Side-chain substitutions in a minibinder against ribonuclease VapC

Target, VapC from a Nitrososphaerota archaeon: MKIFIDTSVLSDLKLPEVADEMVKRRLGADEFYLSAITHFQVLWGYSSAGLSAEKYERLLEVTEMGIAPVTRLDSEEAARMKPKRGDLLDALIAACVKRHDANIWTSDKDFLKFLPKARTRLV

Starting binder, 66 residues: MSKKERRRNEEYKKLKRLIKQYKKAPPEERAKLYDEIVKEAKANPDDPAFSILYRLFKRIKREMDK

Here is the predicted structure of the unmutated complex.
């Protein structure tokens, strides 16, 4: 199973129950990803605050998460979702999740605008 | 890089070294290394990388104890 992590869940990885589940699934052959959009959102947060992204870089190293590129097909799919201006990035992320036949872990119910409940785990 | 971030990086590298040492250690040395690993893993409770690394270590320990 492929699983995308949203920005809302990255900080929750410090919690023992969330960390345990991620490790258990990874050892059980589940693969974890960030979309390139999510990666941008995190780096943009650090750069906008004038902060080093070392904490995030350590997290990427230890989790070995893949960073999935955004493709032409994702752009076309996201456009078909007809997202409002405030949802453009979420639609692109959702298109990426769909193309990978993956699930997403998020605390943001707004992903249900673009992904079925079966693909969305609210954490 | 700030002094806090540099210190946290050094602590993370130390934790990785201790885990590598544990994997190579004879059984009589493991208990002391385990205590050091637990201490280092709990040094930065707000950093998810420490929590994840500790959880991965516990899986390694479980396999070695079989």
């Amino acid at each position: 199973m492929k699983i995308f992590i949203d920005t809302s869940v990255l900080s929750d990885l410090k919690l023992p129950e969330v960390a345990d589940e991620m490790v258990k699934r990874r050892l059980g052959a589940d693969e974890f990803y960030l979309s390139a959009i999510t990666h941008f959102q995190v780096l943009w947060g650090y750069s906008s605050a004038g902060l080093s992204a070392e904490k995030y870089e350590r997290l990427l190293e230890v989790t070995e998460m893949g960073i999935a590129p955004v493709t032409r097909l994702d752009s076309e799919e996201a456009a078909r979702m007809k997202p409002k201006r405030g949802d453009l990035l979420d639609a692109l992320i959702a298109a990426c999740v769909k193309r990978h036949d993956a699930n997403i872990w998020t605390s943001d119910k707004d992903f249900l605008k673009f992904l079925p409940k079966a693909r969305t785990r609210l954490v | 890089m700030s002094k806090k971030e540099r210190r946290r990086n050094e602590e993370y590298k130390k934790l990785k070294r201790l885990i590598k040492q544990y994997k190579k250690a004879p059984p009589e040395e493991r208990a002391k290394l385990y205590d050091e690993i637990v201490k280092e893993a709990k040094a930065n409770p707000d950093d998810p990388a420490f929590s994840i690394l500790y959880r991965l270590f516990k899986r390694i320990k479980r396999e070695m104890d079989k």

The site was mostly helical, with hydrophobic target residues (L13, A19, V23, L27, L59, V62) bordered by charged ones (K14, D20, E54, K55, R58, E61). Binder helix 3 lay across the hydrophobic patch, while helix 1 met target E54, R58 and E61. Nothing was measured in a lab: all structures and outcomes are computed. Each variant was compared with the template, meaning the best design up to that point, and all substitutions are in the binder.

1. A49L with I52M was predicted to bind far more weakly than the starting design. In helix 3, A49 had rested against target R58, and I52 against target A19, V23, V62 and T63. The variant could not be placed reliably. Crowding is a plausible cause, but the effects of the two substitutions could not be separated.

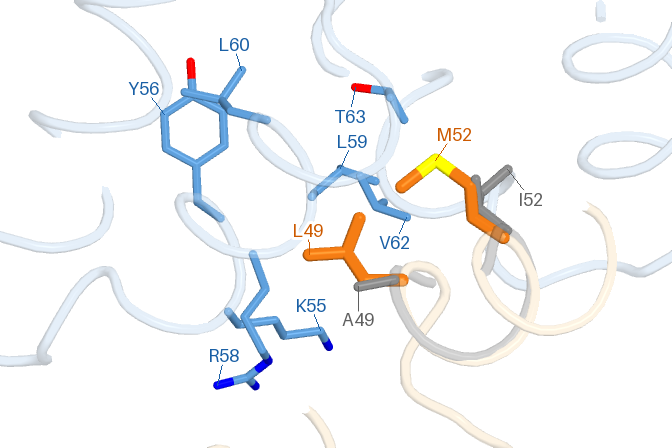
A49L and I52M overlaid on the earlier pose near target R58, L59, V62 and T63, with old side chains gray, new ones orange and target residues blue. The close-ups each come from a single predicted structure, whose polar contacts are dashed; the text follows the consensus of the predictions, so the two can differ.

2. A49P alone scored far below the template, and its position on the target was uncertain. Proline removes a backbone NH and restricts the chain, which may have disturbed the start of helix 3, where alanine had fitted against target R58.

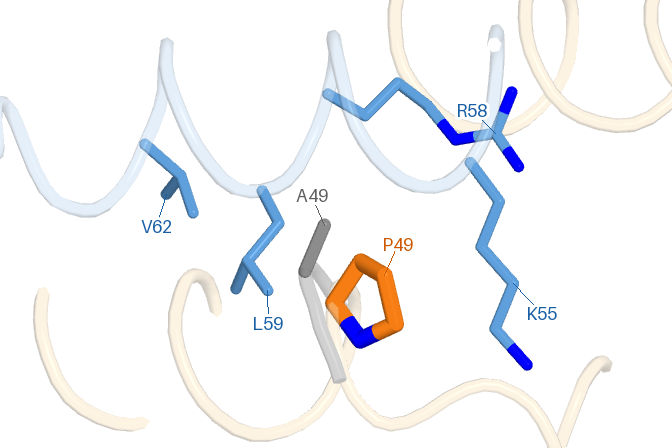
A49P superimposed on the earlier pose, with target K55, R58, L59 and V62.

3. S51V was predicted to improve binding and became the template. Both side chains lay against target K14 from helix 3, but valine probably suited the hydrocarbon stem of that lysine better than a hydroxyl did. The gain came despite binder R55 losing contact with target V23.

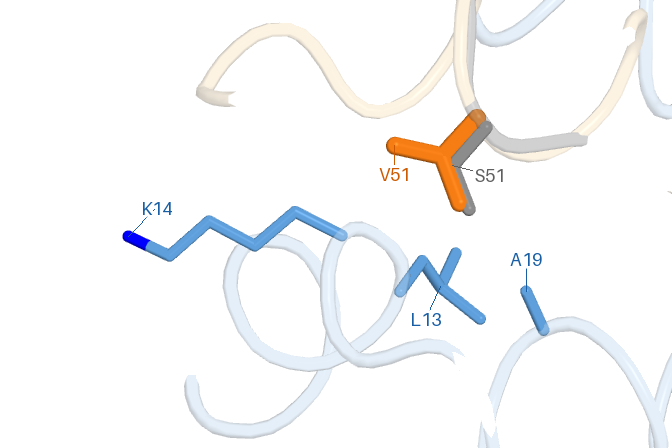
S51V beside target L13, K14 and A19.

4. M1E scored level with the template and was not kept. The terminal methionine had leaned on target E54, whereas glutamate only grazed target L51. Binder E5 came near the like-charged target E54 and binder L56 reached target L27, changes that may have offset each other.

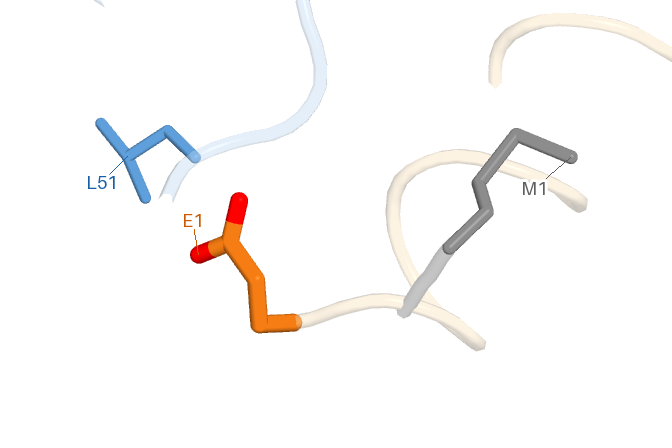
M1E near target L51, with the old binder overlaid on the new pose.

5. Y12F with R59N was predicted to bind more tightly, and both were carried forward. In helix 1, phenylalanine kept the contact with target R58 but gave up tyrosine's hydrogen bond to target E61. In helix 3, arginine had spanned target V23, K24 and L27, while asparagine met only L27. Removing a positive charge near K24 might have helped, though neither substitution was tested alone.

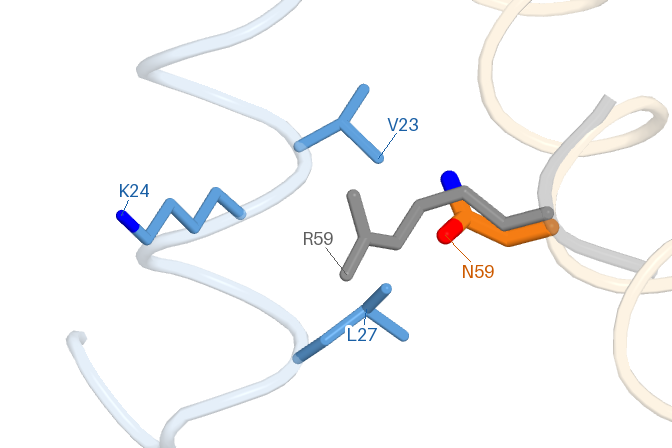
R59N with target V23, K24 and L27.

6. P48W with A49R scored far below the template. At the start of helix 3, P48 had nestled among target L13, K14 and L59, with A49 against target R58. No dependable complex emerged. Both replacements are bulky, and arginine would put a positive charge beside R58, so either could have been responsible.

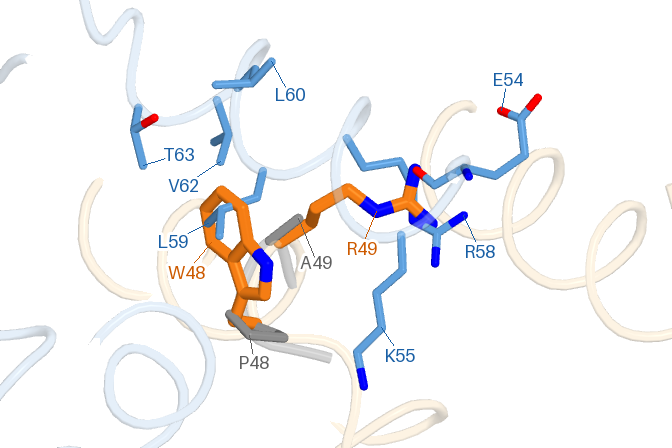
P48W and A49R laid onto the earlier pose, near target K55, R58, L59 and V62.

7. P26G left predicted binding about the same and was not adopted. Neither residue at this loop position touched the target consistently, so the added flexibility presumably mattered little to the interface.

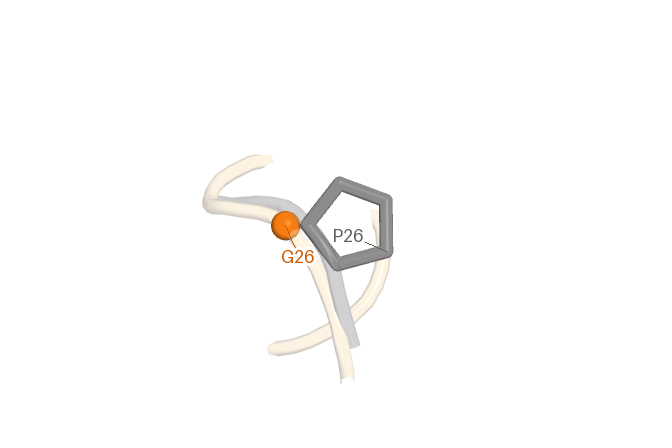
P26G, with no target residue close enough to be shown.

8. A49P, tried again on the updated template, was predicted to impair binding severely. Alanine's contact with target R58 again gave way to an uncertain placement. The substitutions adopted in between had evidently not made proline acceptable here.

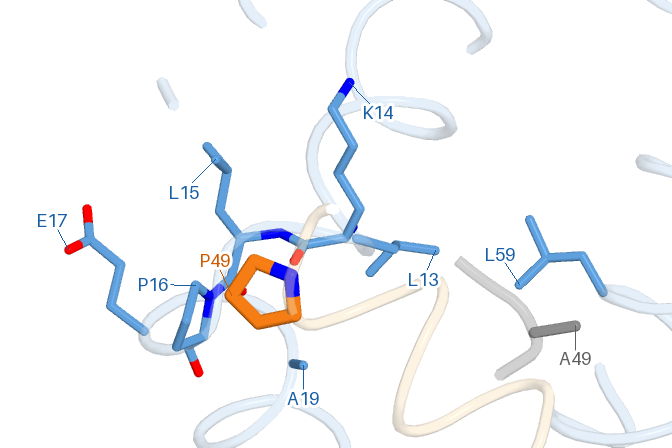
A49P overlaid on the earlier pose, with target L13, K14, P16, A19 and L59.

9. F12E was predicted to bind much more weakly. Glutamate still lay along target R58 and even formed a salt bridge with it, but sat close to the negative target E61. Meanwhile R58 lost its hydrogen bond to binder N9, its salt bridge to binder D47 and its contact with binder A49. The new charge pair apparently disrupted a network that both tyrosine and phenylalanine had accommodated.

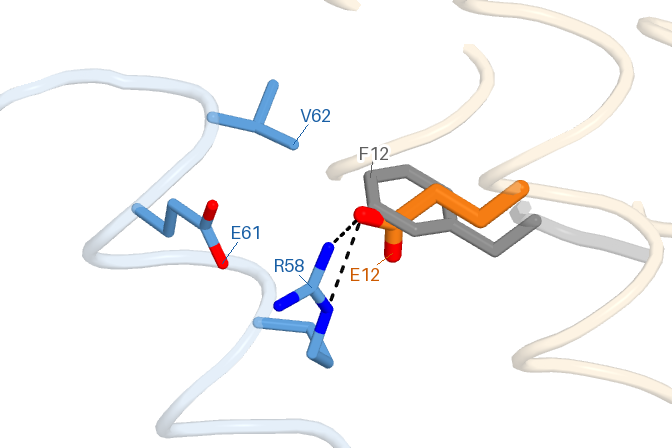
F12E among target R58, E61 and V62.

10. P48L with F50K scored far below the template, with no trustworthy binding geometry. P48 had fitted against target L13, K14 and L59, while F50 in the same helix had only brushed target R58. Leucine may have fitted poorly, or lysine may have destabilized the binder or repelled R58; the pair could not distinguish these possibilities.

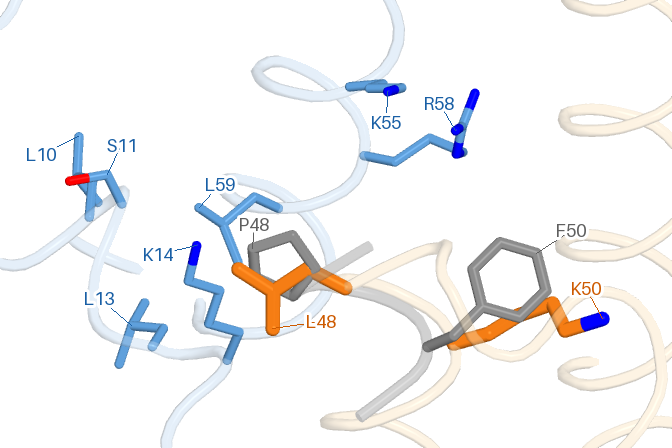
P48L and F50K with target L13, K14, K55, R58 and L59.

11. L56M made no clear difference to predicted binding, so leucine stayed. Methionine preserved this helix 3 contact with target V23 and also reached target V62. Either hydrophobic side chain seemed adequate here.

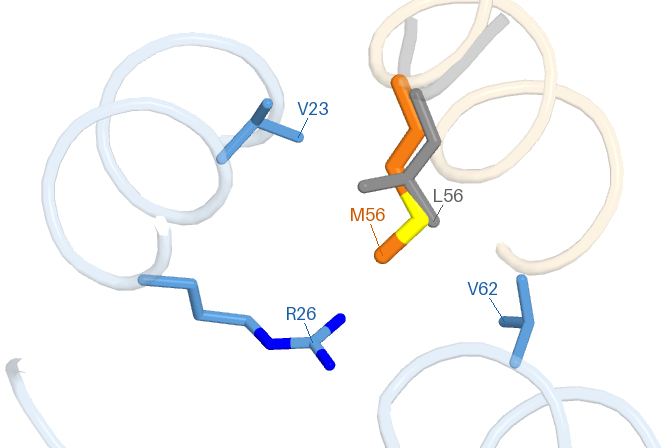
L56M near target V23, R26 and V62.

12. D46P was predicted to impair binding greatly. In the loop before helix 3, aspartate had only skimmed target K14 and K55, and proline skimmed target D12 instead. Binder P48 left target L13, K14 and L59 for D12 and L15. This suggests that the loop helped position P48, although losing a negative charge near the lysines could also have mattered.

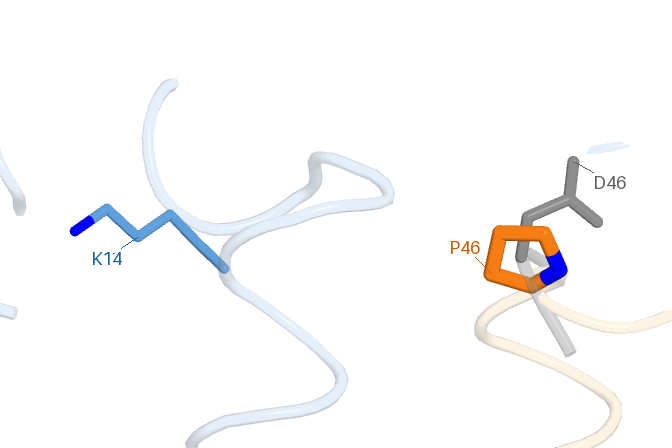
D46P next to target K14.

13. I52M with R55K scored far below the template. Methionine kept isoleucine's contacts with target A19 and T63 but exchanged V62 for M22. Lysine retained arginine's salt bridge to target D20 and also touched target A19. With that bridge intact, the altered hydrophobic fit at position 52 was the likelier cause, though it was not isolated.

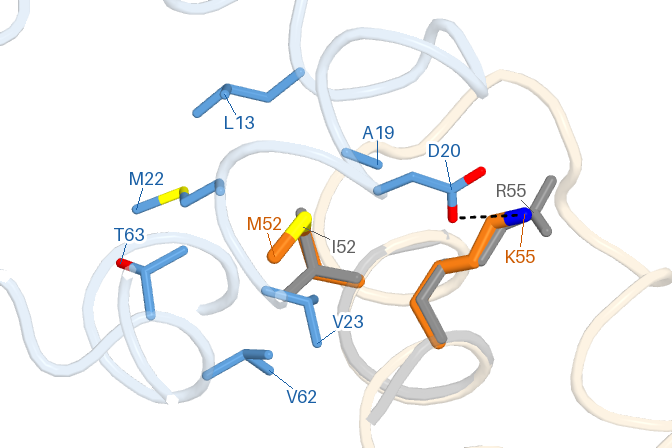
I52M and R55K with target A19, D20, M22, V62 and T63.

14. R8I was predicted to bind more tightly and became the template. The helix 1 arginine had pressed against target R58, bringing like charges together, whereas isoleucine made only a glancing contact. The benefit therefore probably came from relieving repulsion.

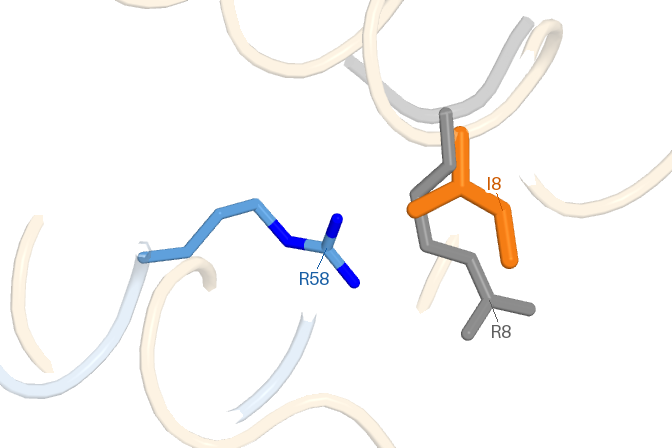
R8I beside target R58.

15. P45S scored on a par with the template and was left out. Both loop residues were at most lightly in touch with target K14. Binder F12 and A49 lost contact with target V62, without an evident cost.

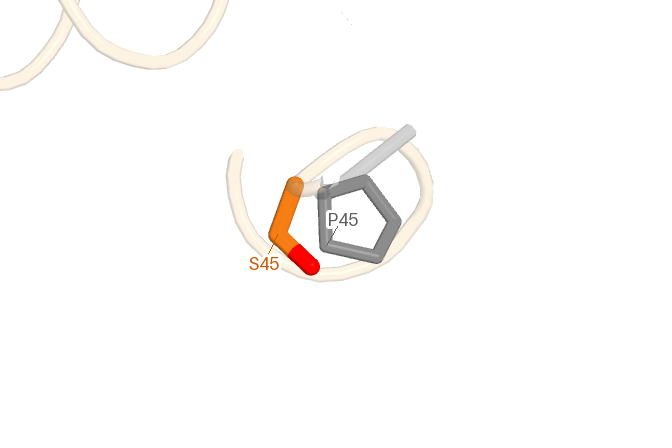
P45S, with no target residue near enough to be drawn.

16. R55A left predicted binding essentially unchanged, and arginine was retained. The salt bridge from this helix 3 position to target D20 disappeared, and alanine sat against target A19 and V23. Binder K58 formed a bridge to D20 instead, which may have compensated.

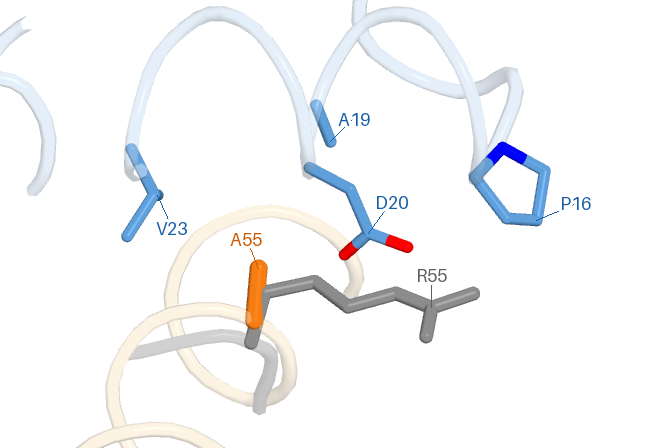
R55A with target P16, A19, D20 and V23.

The best design overall was variant 14, carrying R8I, Y12F, S51V and R59N. It scored far above the start, with a confidently modelled interface.

Final sequence: MSKKERRINEEFKKLKRLIKQYKKAPPEERAKLYDEIVKEAKANPDDPAFVILYRLFKNIKREMDK

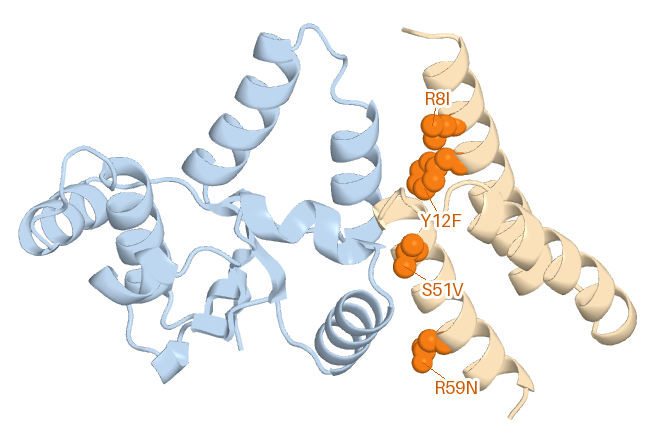
The final complex, with the target pale blue, the binder pale orange and side chains that differ from the start as orange spheres.

For this target, the predictions favor a closely fitting, largely hydrophobic helix 3. That means compact P48 against target L13, K14 and L59, small A49 against target R58 and V62, valine at 51 along target K14, and branched I52 against target A19, V62 and T63. Binder L53 adds contact with target V62, and position 56 accepts leucine or methionine against target V23.

Around target R58, they favor an aromatic residue at binder position 12 and an uncharged one at 8, with binder N9 and D47 as polar partners. At the edges, binder K16 pairs with target E61 and binder R55 with target D20, although R55 appears replaceable.

They argue against proline at binder positions 46 and 49, glutamate at 12 and arginine at 8. Larger residues at 48 or 49 and methionine at 52 also look risky, but were tried only in pairs.